# Editing an antibody Fv against a Vibrio DUF4160 domain-containing protein

The target is a DUF4160 domain-containing protein from Vibrio, or possibly one domain of it: MITVHREYLLVHRGNRDHAHVKVNPVGHIDIELNSCEACYHSAFEDVHFEKTGQKTKLTGNHHSSSPWQVMLSDNDAKELNHLIKEANEEYEALMRDL

The starting Fv, with its heavy chain (HC) and light chain (LC) each numbered sequentially: VH: EVQLVQSGAEVKKPGESLKISCKGSGYIFIVFYVGWVRQMPGKGLEWMGMIFLADSDTRYSPSFQGQVTISADKSITTAYLQWSSLKASDTAMYYCARYDFRIFRYALDPWGQGTLVTVSS VL: DIVMTQTPLSSPVTLGQPASISCRSSQSLLFLTGLNALSWLQQRPGQPPRLLIYKASNRASGVPDRFSGSGAGTDFTLKISRVEAEDVGVYYCMQILDAPYTFGGGTKVEIK

Folding the sequences together gives this model.
């Protein structure tokens, strides 16, 4: 099991920012924005996916009080969800064998 | 447990203003949308709109855009539904509900107990 | 707007017999990889709506196993295997894929 890395274009009004997303097979994602000035961390089960027109808004609540949010294209959100589902299935299979 | 508690029943006259509330508990309220649903007497459910408490991102059904105002006060975990000038046709039961967009849930739960608004001369 | 069409409008049922409610959407409710953004709600007389089924087929906490949901895409079914007196009420399907979110017209389940 390895951490999967992806670069996604953030979809905001006129925005050209990118996010580096890490899907960790032990059950969490990390999101690093340009310059790494903002880094987000959430367990798979704490990430919200809301369809907004042709975009998908991701939100999450890290253990701290501040929620984070990023906007992805529908295609990028679909890929990320697939990666999370695959990682979660591998993790659950591992936990059953223990 | 997450609960939504709504303000009490209201009896009003046409032209009066009204603001009803939906207070959440359970500490993670601000990471969800809270929405409002109308049920006219003897009728089905109608989605009115929703608000993301953390930043007040607000979405309205086209049928209710300009007819009501949805707002929130995140410091007391409360969403509001407001009319500037009530009509007799606003007589209905109004429910709030929490929107959960997590992929392992994806549902409206819980629902408030409802607020009956009666508008009559 | 996604139109939700629910049949039948009324379902009188003999106690202990099954009930079946159909819901159709004007557009597919599939989101991401296989998520059906469809819920079933129960509203008992004089009570607020209550979540029964989410994501088309998952029972909410505290919902008896006589309730089951099935279907995908545009066609969904709620089944009650053995109707009990406490199941009297109105049942709604609801889509939460794309705003404005929309409900079916409701199905009244009653004991005959």
């Amino acid at each position: 099991m390895i951490t999967v890395h992806r670069e996604y274009l953030l979809v905001h009004r006129g925005n050209r920012d990118h996010a580096h997303v890490k899907v960790n097979p032990v059950g969490h994602i990390d999101i690093e924005l340009n310059s790494c000035e903002a880094c987000y961390h959430s367990a798979f089960e704490d990430v919200h996916f809301e369809k907004t027109g042709q975009k998908t808004k991701l939100t999450g609540n890290h253990h701290s009080s501040s929620p984070w949010q990023v906007m992805l294209s529908d295609n990028d959100a679909k890929e990320l969800n697939h990666l999370i589902k695959e990682a979660n299935e591998e993790y659950e299979a591992l936990m059953r064998d223990l | 447990e997450v609960q939504l508690v709504q303000s009490g029943a209201e009896v009003k006259k046409p032209g009066e203003s009204l603001k009803i509330s939906c207070k959440g508990s359970g500490y993670i309220f601000i990471v969800f949308y809270v929405g409002w649903v109308r049920q006219m007497p003897g009728k089905g459910l109608e989605w009115m709109g929703m608000i993301f408490l953390a930043d007040s991102d607000t979405r309205y059904s086209p049928s209710f855009q300009g007819q009501v105002t949805i707002s929130a006060d995140k410091s007391i975990t409360t969403a509001y539904l407001q009319w500037s000038s009530l009509k007799a046709s606003d007589t209905a039961m109004y429910y709030c509900a929490r929107y959960d967009f997590r992929i392992f849930r994806y549902a409206l739960d819980p629902w408030g107990q409802g607020t009956l608004v009666t508008v009559s001369s | 707007d996604i139109v939700m069409t629910q049949t039948p409008l009324s379902s009188p049922v003999t106690l202990g017999q099954p009930a079946s409610i159909s819901c159709r959407s004007s557009q597919s409710l599939l989101f991401l990889t296989g998520l059906n953004a469809l819920s079933w709600l129960q509203q008992r007389p004089g009570q607020p709506p209550r979540l029964l089924i989410y994501k088309a087929s998952n029972r909410a906490s505290g919902v008896p196993d006589r309730f089951s949901g099935s279907g995908a895409g545009t066609d969904f079914t709620l089944k009650i295997s053995r109707v009990e007196a406490e199941d009297v009420g109105v049942y709604y399907c609801m889509q939460i894929l794309d705003a404005p979110y929309t409900f079916g017209g409701g199905t009244k389940v009653e004991i005959k």

Every structure and binding effect described here is computed, not measured.

## HC I103->L

HC I103, in CDR-H3, rests against target F49. Relative to the starting baseline, is the I103->L candidate a tighter or a looser binder?

Prediction: Neither; affinity roughly matches the baseline, which stays. Leucine keeps the contact with target F49 and adds N81, suggesting that either aliphatic shape suits this spot.

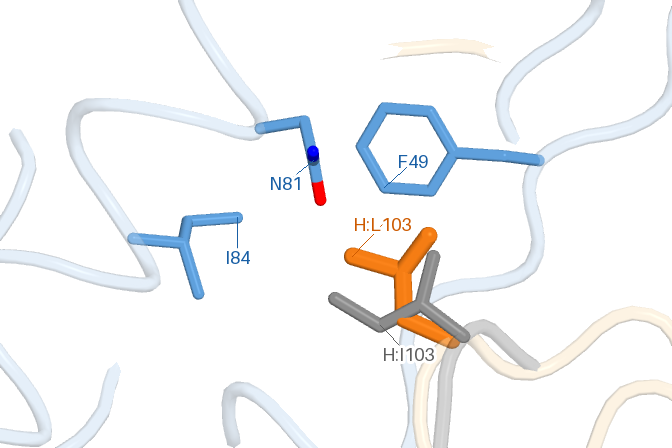
HC I103->L beside target F49, N81 and I84, with the old side chain gray, the new one orange and target residues blue. The close-ups each come from a single predicted structure, whose polar contacts are dashed; the text follows the consensus of the predictions, so the two can differ.

## LC F31->R

LC F31, in CDR-L1, lies against target F49 and K51. Is F31->R likely to hurt the interaction?

Prediction: Yes, it likely hurts badly, and the edit is dropped. The candidate has no reliable modelled placement. Arginine plausibly fails to replace the ring against target F49 while bringing positive charge near K51.

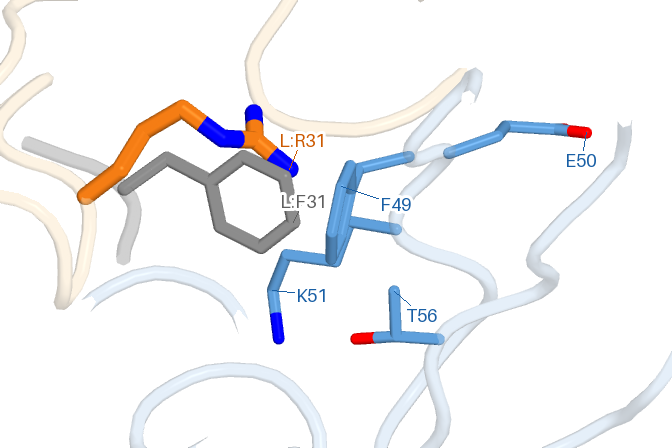
LC F31->R laid onto the baseline pose, with target F49, E50, K51 and T56.

## HC F101->L and HC F104->K

In CDR-H3, HC F101 forms a backbone-to-backbone hydrogen bond with target F49 and touches E50, while HC F104 meets target F44, E45 and N88. Do F101->L and F104->K tighten or loosen the modelled complex?

Prediction: They loosen it greatly, and neither is kept. The pose is too uncertain to assign contacts. Losing aromatic packing is a plausible cause, but the two effects cannot be separated.

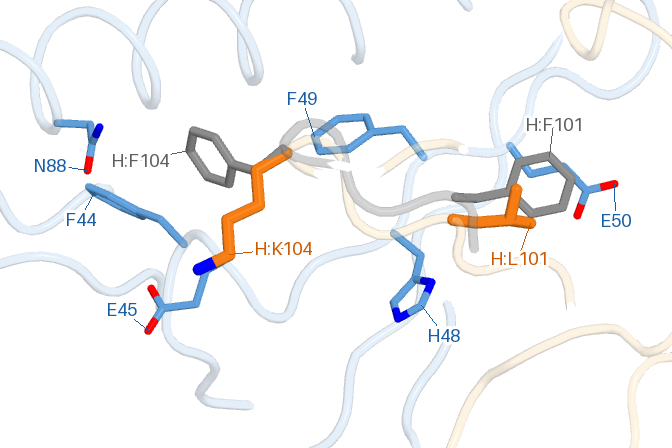
HC F101->L and F104->K laid onto the baseline pose, with target F44, E45, H48, F49, E50 and N88.

## HC R59->I

HC R59, in CDR-H2, forms a salt bridge with target E50 but sits near the like-charged target K57. Is the interaction likely to be reinforced by R59->I?

Prediction: No, likely undermined, so arginine stays. Isoleucine only grazes target E50. The bridge apparently outweighs any repulsion from target K57.

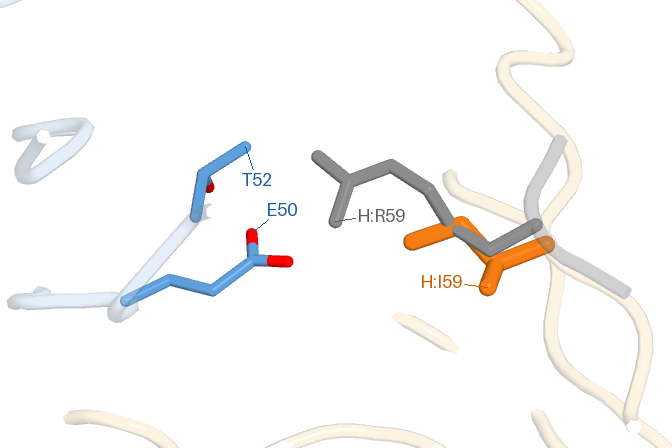
HC R59->I with target E50 and T52.

## HC F32->Y and LC T33->P

HC F32, in CDR-H1, touches target H48, and the backbone of LC T33, in CDR-L1, hydrogen-bonds to target K85. How does a candidate with F32->Y and T33->P fare against the baseline?

Prediction: It fares worse and is set aside. Both positions keep their contacts. LC L32 loses target A77, but HC I30, R102 and F104 gain interactions with target P67, E45 and I84, respectively. These shifts do not explain the decline.

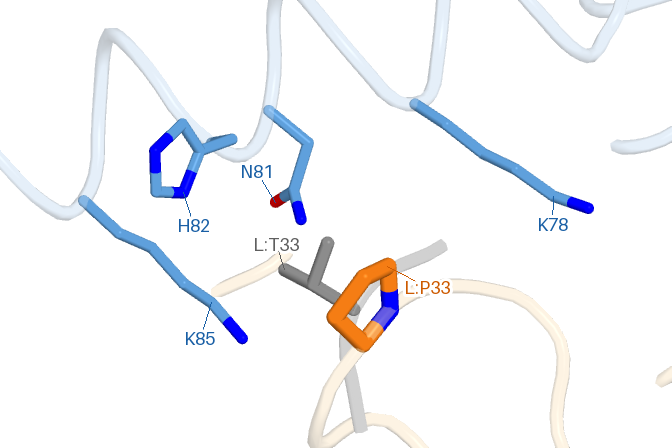
LC T33->P with target K78, N81, H82 and K85.

## HC F52->H and LC L97->D

HC F52, in CDR-H2, leans on target T59, and LC L97, in CDR-L3, on target K51. Can a candidate with F52->H and L97->D out-bind the baseline?

Prediction: No, it falls far short and is dropped. No dependable pose emerges. Both edits make hydrophobic contacts polar, which may cost more than an aspartate near target K51 could repay, though either edit could be responsible.

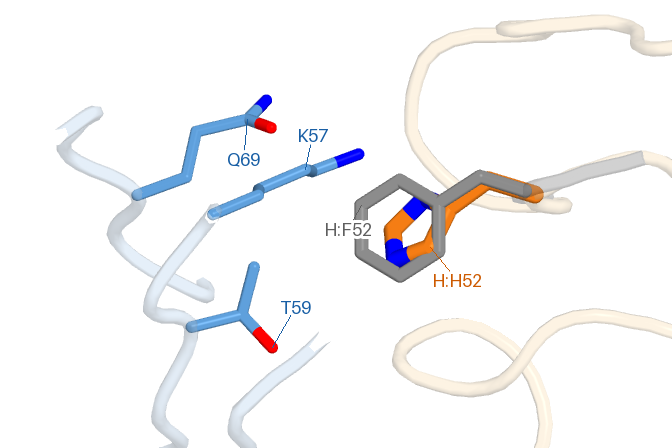
HC F52->H laid onto the baseline pose, with target K57, T59 and Q69.

## HC L53->P and LC T33->H

HC L53, in CDR-H2, has no lasting target contact, while LC T33 bonds through its backbone to target K85. Is the candidate with L53->P and T33->H a tighter or a looser binder?

Prediction: Tighter, and both edits enter the baseline. LC H33 trades the bond for contact with target H82. HC P53 stays off the target, but HC I30 now reaches target P67, and HC F52 reaches target Q69. Proline may steady its loop, although neither edit can be credited alone.

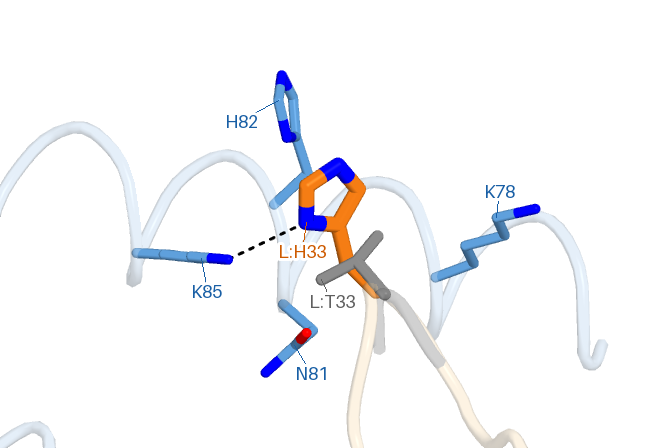
LC T33->H with target K78, N81, H82 and K85.

## HC R59->H and LC F31->I

HC R59 pairs with target E50, and LC F31 covers target F49 and K51. Are R59->H and F31->I likely to hurt the interaction?

Prediction: Yes, severely, so the baseline stands. The candidate cannot be placed with confidence. Histidine is short and mostly neutral, so it probably forfeits the salt bridge, and isoleucine lacks a flat ring. Each edit's share is unknown.

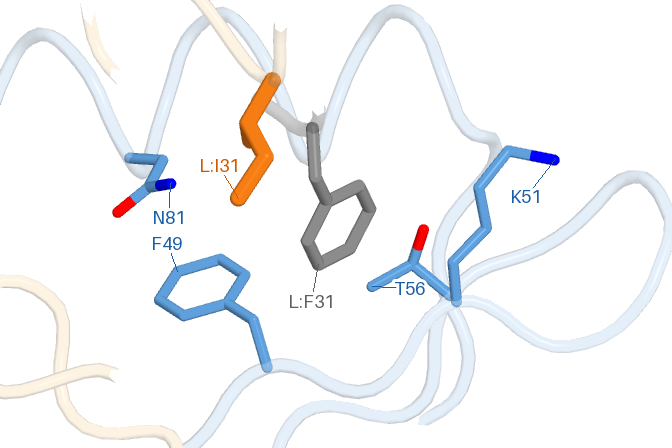
LC F31->I with target F49, K51, T56 and N81.

## HC V34->I and LC H33->D

HC V34, in CDR-H1, makes no consistent target contact, and LC H33 touches target H82. Do V34->I and H33->D tighten or loosen the modelled complex?

Prediction: Neither; it is about as tight, and the edits are not kept. LC D33 merely brushes target K78, N81 and H82. HC Y106 and LC L32 gain contacts while HC F52, R102 and F104 lose some, perhaps balancing out.

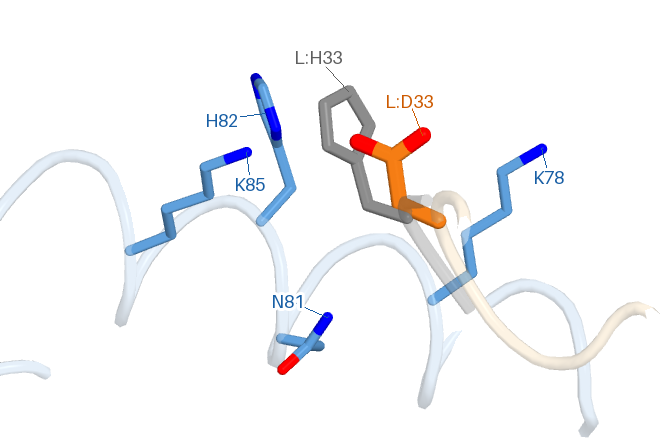
LC H33->D with target K78, N81, H82 and K85.

## HC I28->K and HC F101->Y

HC I28, in CDR-H1, skims target N61, while HC F101 bonds to the backbone of target F49 and touches E50. Are I28->K and F101->Y likely to reinforce the interaction?

Prediction: No, they likely undermine it, and both are dropped. Lysine skims target N61 and H63, tyrosine keeps the old contacts and adds target H48, and HC F52 loses target Q69. The contacts offer no clear cause.

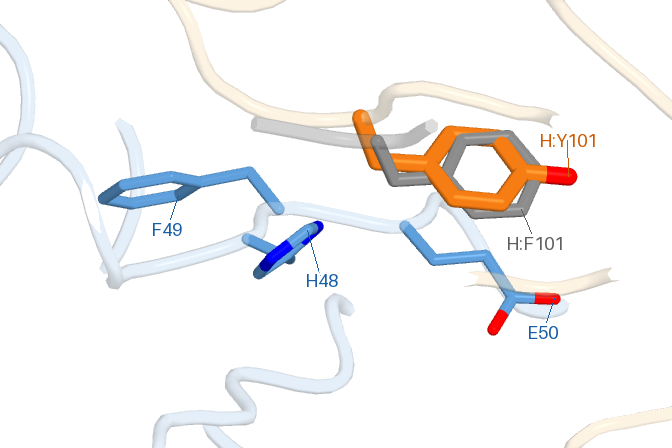
HC F101->Y with target H48, F49 and E50.

## HC I30->F

HC I30, in CDR-H1, sits against P67 in a target loop. How does the I30->F candidate fare against the baseline?

Prediction: It fares about equally, so isoleucine remains. Phenylalanine touches target S65 as well as P67, but HC V31 loses target N61. The extra bulk seems only to redistribute contact along this loop.

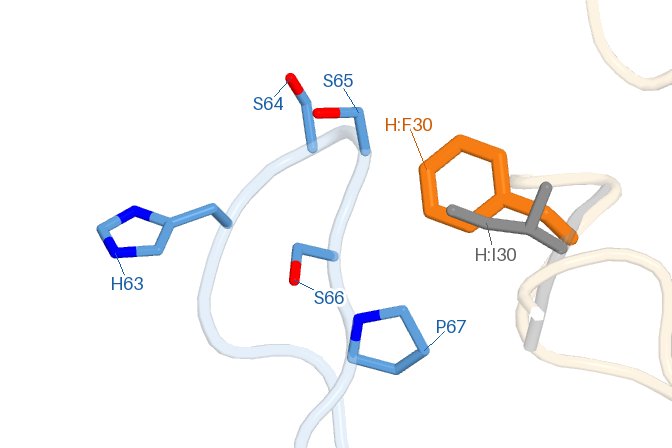
HC I30->F with target H63, S64, S65, S66 and P67.

## LC F31->R on the current baseline

LC F31 still meets target F49 and K51. With HC P53 and LC H33 now present, can the F31->R candidate out-bind the baseline?

Prediction: No, it falls far short and is discarded. Again no trustworthy pose results, suggesting that the intervening edits do not relieve the need for the ring.

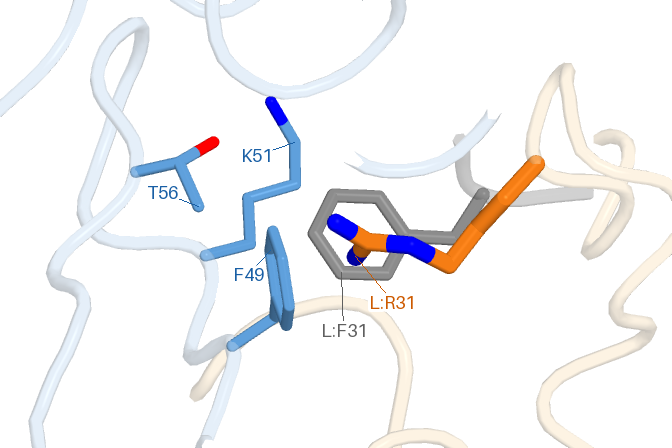
LC F31->R laid onto the baseline pose, with target F49, K51 and T56.

## LC L32->Q

LC L32, in CDR-L1, nestles between F49 on a target strand and A77 and N81 on a target helix. Is the L32->Q candidate a tighter or a looser binder?

Prediction: Much looser, so leucine stays. Glutamine touches target K78 and hydrogen-bonds to N81 but leaves F49 and A77. HC R59 also gains a hydrogen bond to target T52. These polar gains apparently cannot replace the hydrophobic packing.

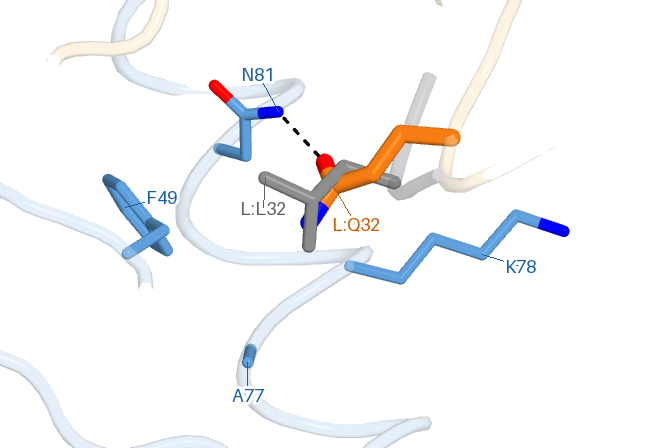
LC L32->Q with target F49, A77, K78 and N81.

## HC R59->D

HC R59 bridges to target E50, close to the positive target K57. Does reversing its charge with R59->D tighten or loosen the modelled complex?

Prediction: It loosens the complex and is not kept. Aspartate holds no stable contact, HC D57 loses its salt bridge to target K57, and HC F52 loses target Q69, although LC D98 gains target K51. As with isoleucine, the missing bridge to target E50 probably contributes.

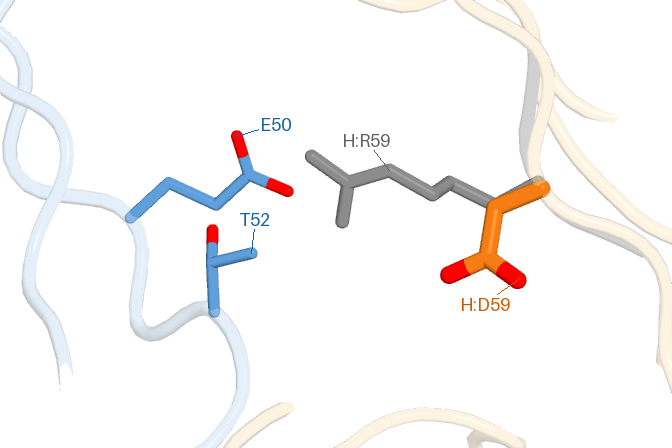
HC R59->D with target E50 and T52.

## LC G34->D

LC G34, in CDR-L1, has no persistent target contact. Is the interaction likely to be reinforced by G34->D?

Prediction: Yes, likely reinforced, and the edit joins the baseline. Aspartate hydrogen-bonds to target N81 and forms a salt bridge with K85. HC I103, HC F104 and the LC L32 backbone gain interactions with target K85, I84 and N81, respectively, while contacts with target Q69 and H82 lapse. The carboxylate probably anchors the loop to this helix.

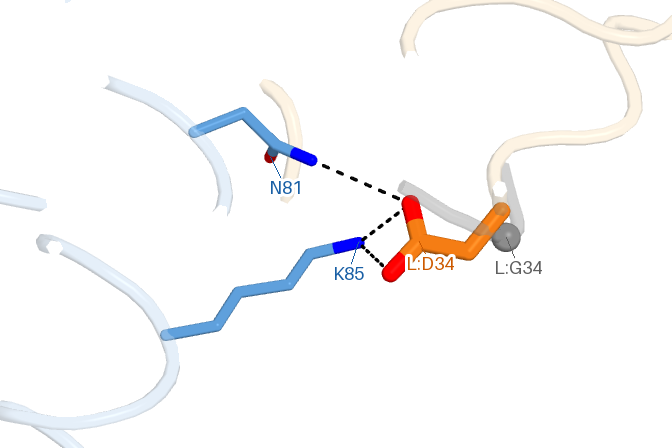
LC G34->D with target N81 and K85.

## HC I28->V and LC F31->M

HC I28 lightly touches target N61, and LC F31 rests on target F49 and K51. How does a candidate with I28->V and F31->M fare against the baseline?

Prediction: It fares far worse and is dropped. Its placement is unresolved. The other LC F31 candidates point to the lost ring as the likelier cause, though methionine is not tested alone.

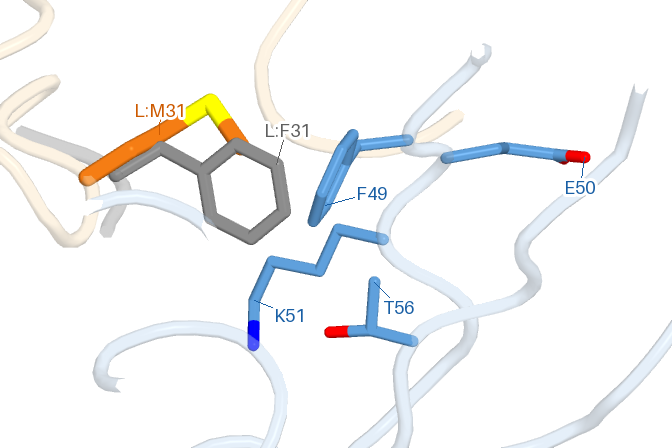
LC F31->M laid onto the baseline pose, with target F49, E50, K51 and T56.

## LC H33->T

LC H33 now lies against target K78. Can the H33->T candidate, which restores the starting residue, out-bind the baseline?

Prediction: No, it roughly ties, and histidine stays. Threonine only grazes target K78, HC I103 loses target K85, and LC D34 loses its hydrogen bond to target N81. The tie suggests that these contacts are dispensable here, and that the aspartate's salt bridge may matter more.

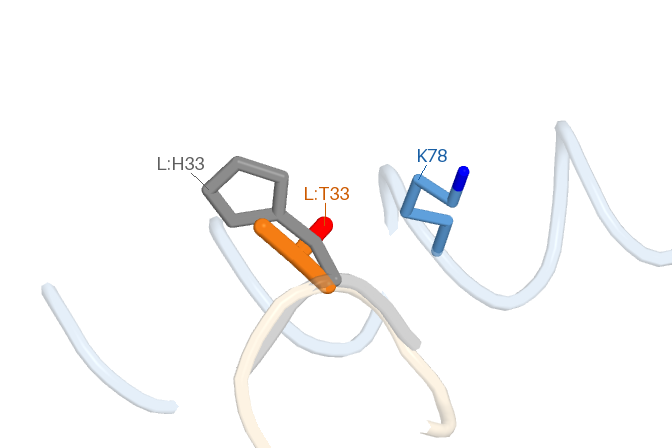
LC H33->T with target K78.

## HC Y99->V

HC Y99, in CDR-H3, makes no sustained contact with the target. Is the Y99->V candidate a tighter or a looser binder?

Prediction: Tighter, and it becomes the baseline. Valine also stays off the target, while LC L32 gains target K78 and HC R102 loses target D46. The contacts do not explain the gain; the smaller residue may let the loop settle differently.

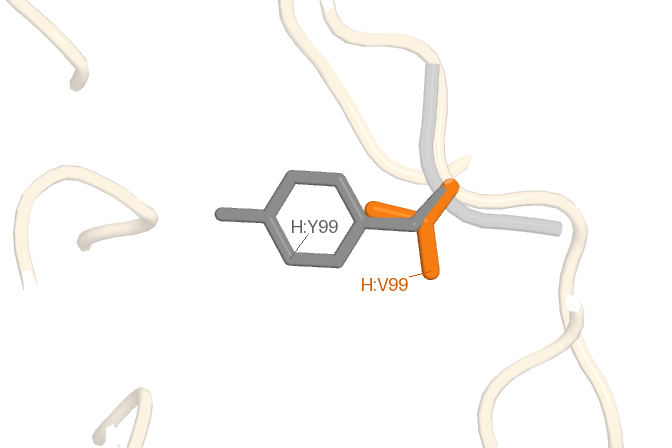
HC Y99->V, with no target residue close enough to draw.

## What does this target want from a binder?

The best design carries HC L53->P, HC Y99->V, LC T33->H and LC G34->D. It is predicted to bind far better than the start, with a confidently modelled interface.

Its sequence: VH: EVQLVQSGAEVKKPGESLKISCKGSGYIFIVFYVGWVRQMPGKGLEWMGMIFPADSDTRYSPSFQGQVTISADKSITTAYLQWSSLKASDTAMYYCARVDFRIFRYALDPWGQGTLVTVSS VL: DIVMTQTPLSSPVTLGQPASISCRSSQSLLFLHDLNALSWLQQRPGQPPRLLIYKASNRASGVPDRFSGSGAGTDFTLKISRVEAEDVGVYYCMQILDAPYTFGGGTKVEIK

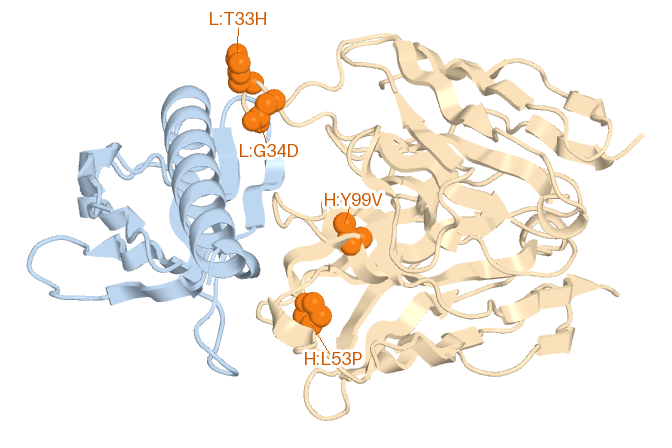
The whole final complex, with the target pale blue, the binder pale orange and side chains that differ from the start as orange spheres.

The predictions favor hydrophobic cover around target F49: an aromatic ring at LC 31, leucine at LC 32, and isoleucine or leucine at HC 103. HC F101 and Y106 hydrogen-bond to the backbone of that same target residue. They also favor complementary charges, with HC R59 facing target E50 and LC D34 facing target K85. The best design also retains the bridge from HC D57 to target K57 and hydrogen bonds from HC Y33 to target E50 and K57.

Away from direct contact, the predictions favor valine over tyrosine at HC 99, and possibly proline at HC 53. HC 30 and LC 33 appear to tolerate some variety.

They disfavor replacing LC F31, making LC L32 polar, or removing the positive charge at HC 59. On the weaker evidence of paired edits, they also favor keeping HC F52, F101 and F104 and LC L97.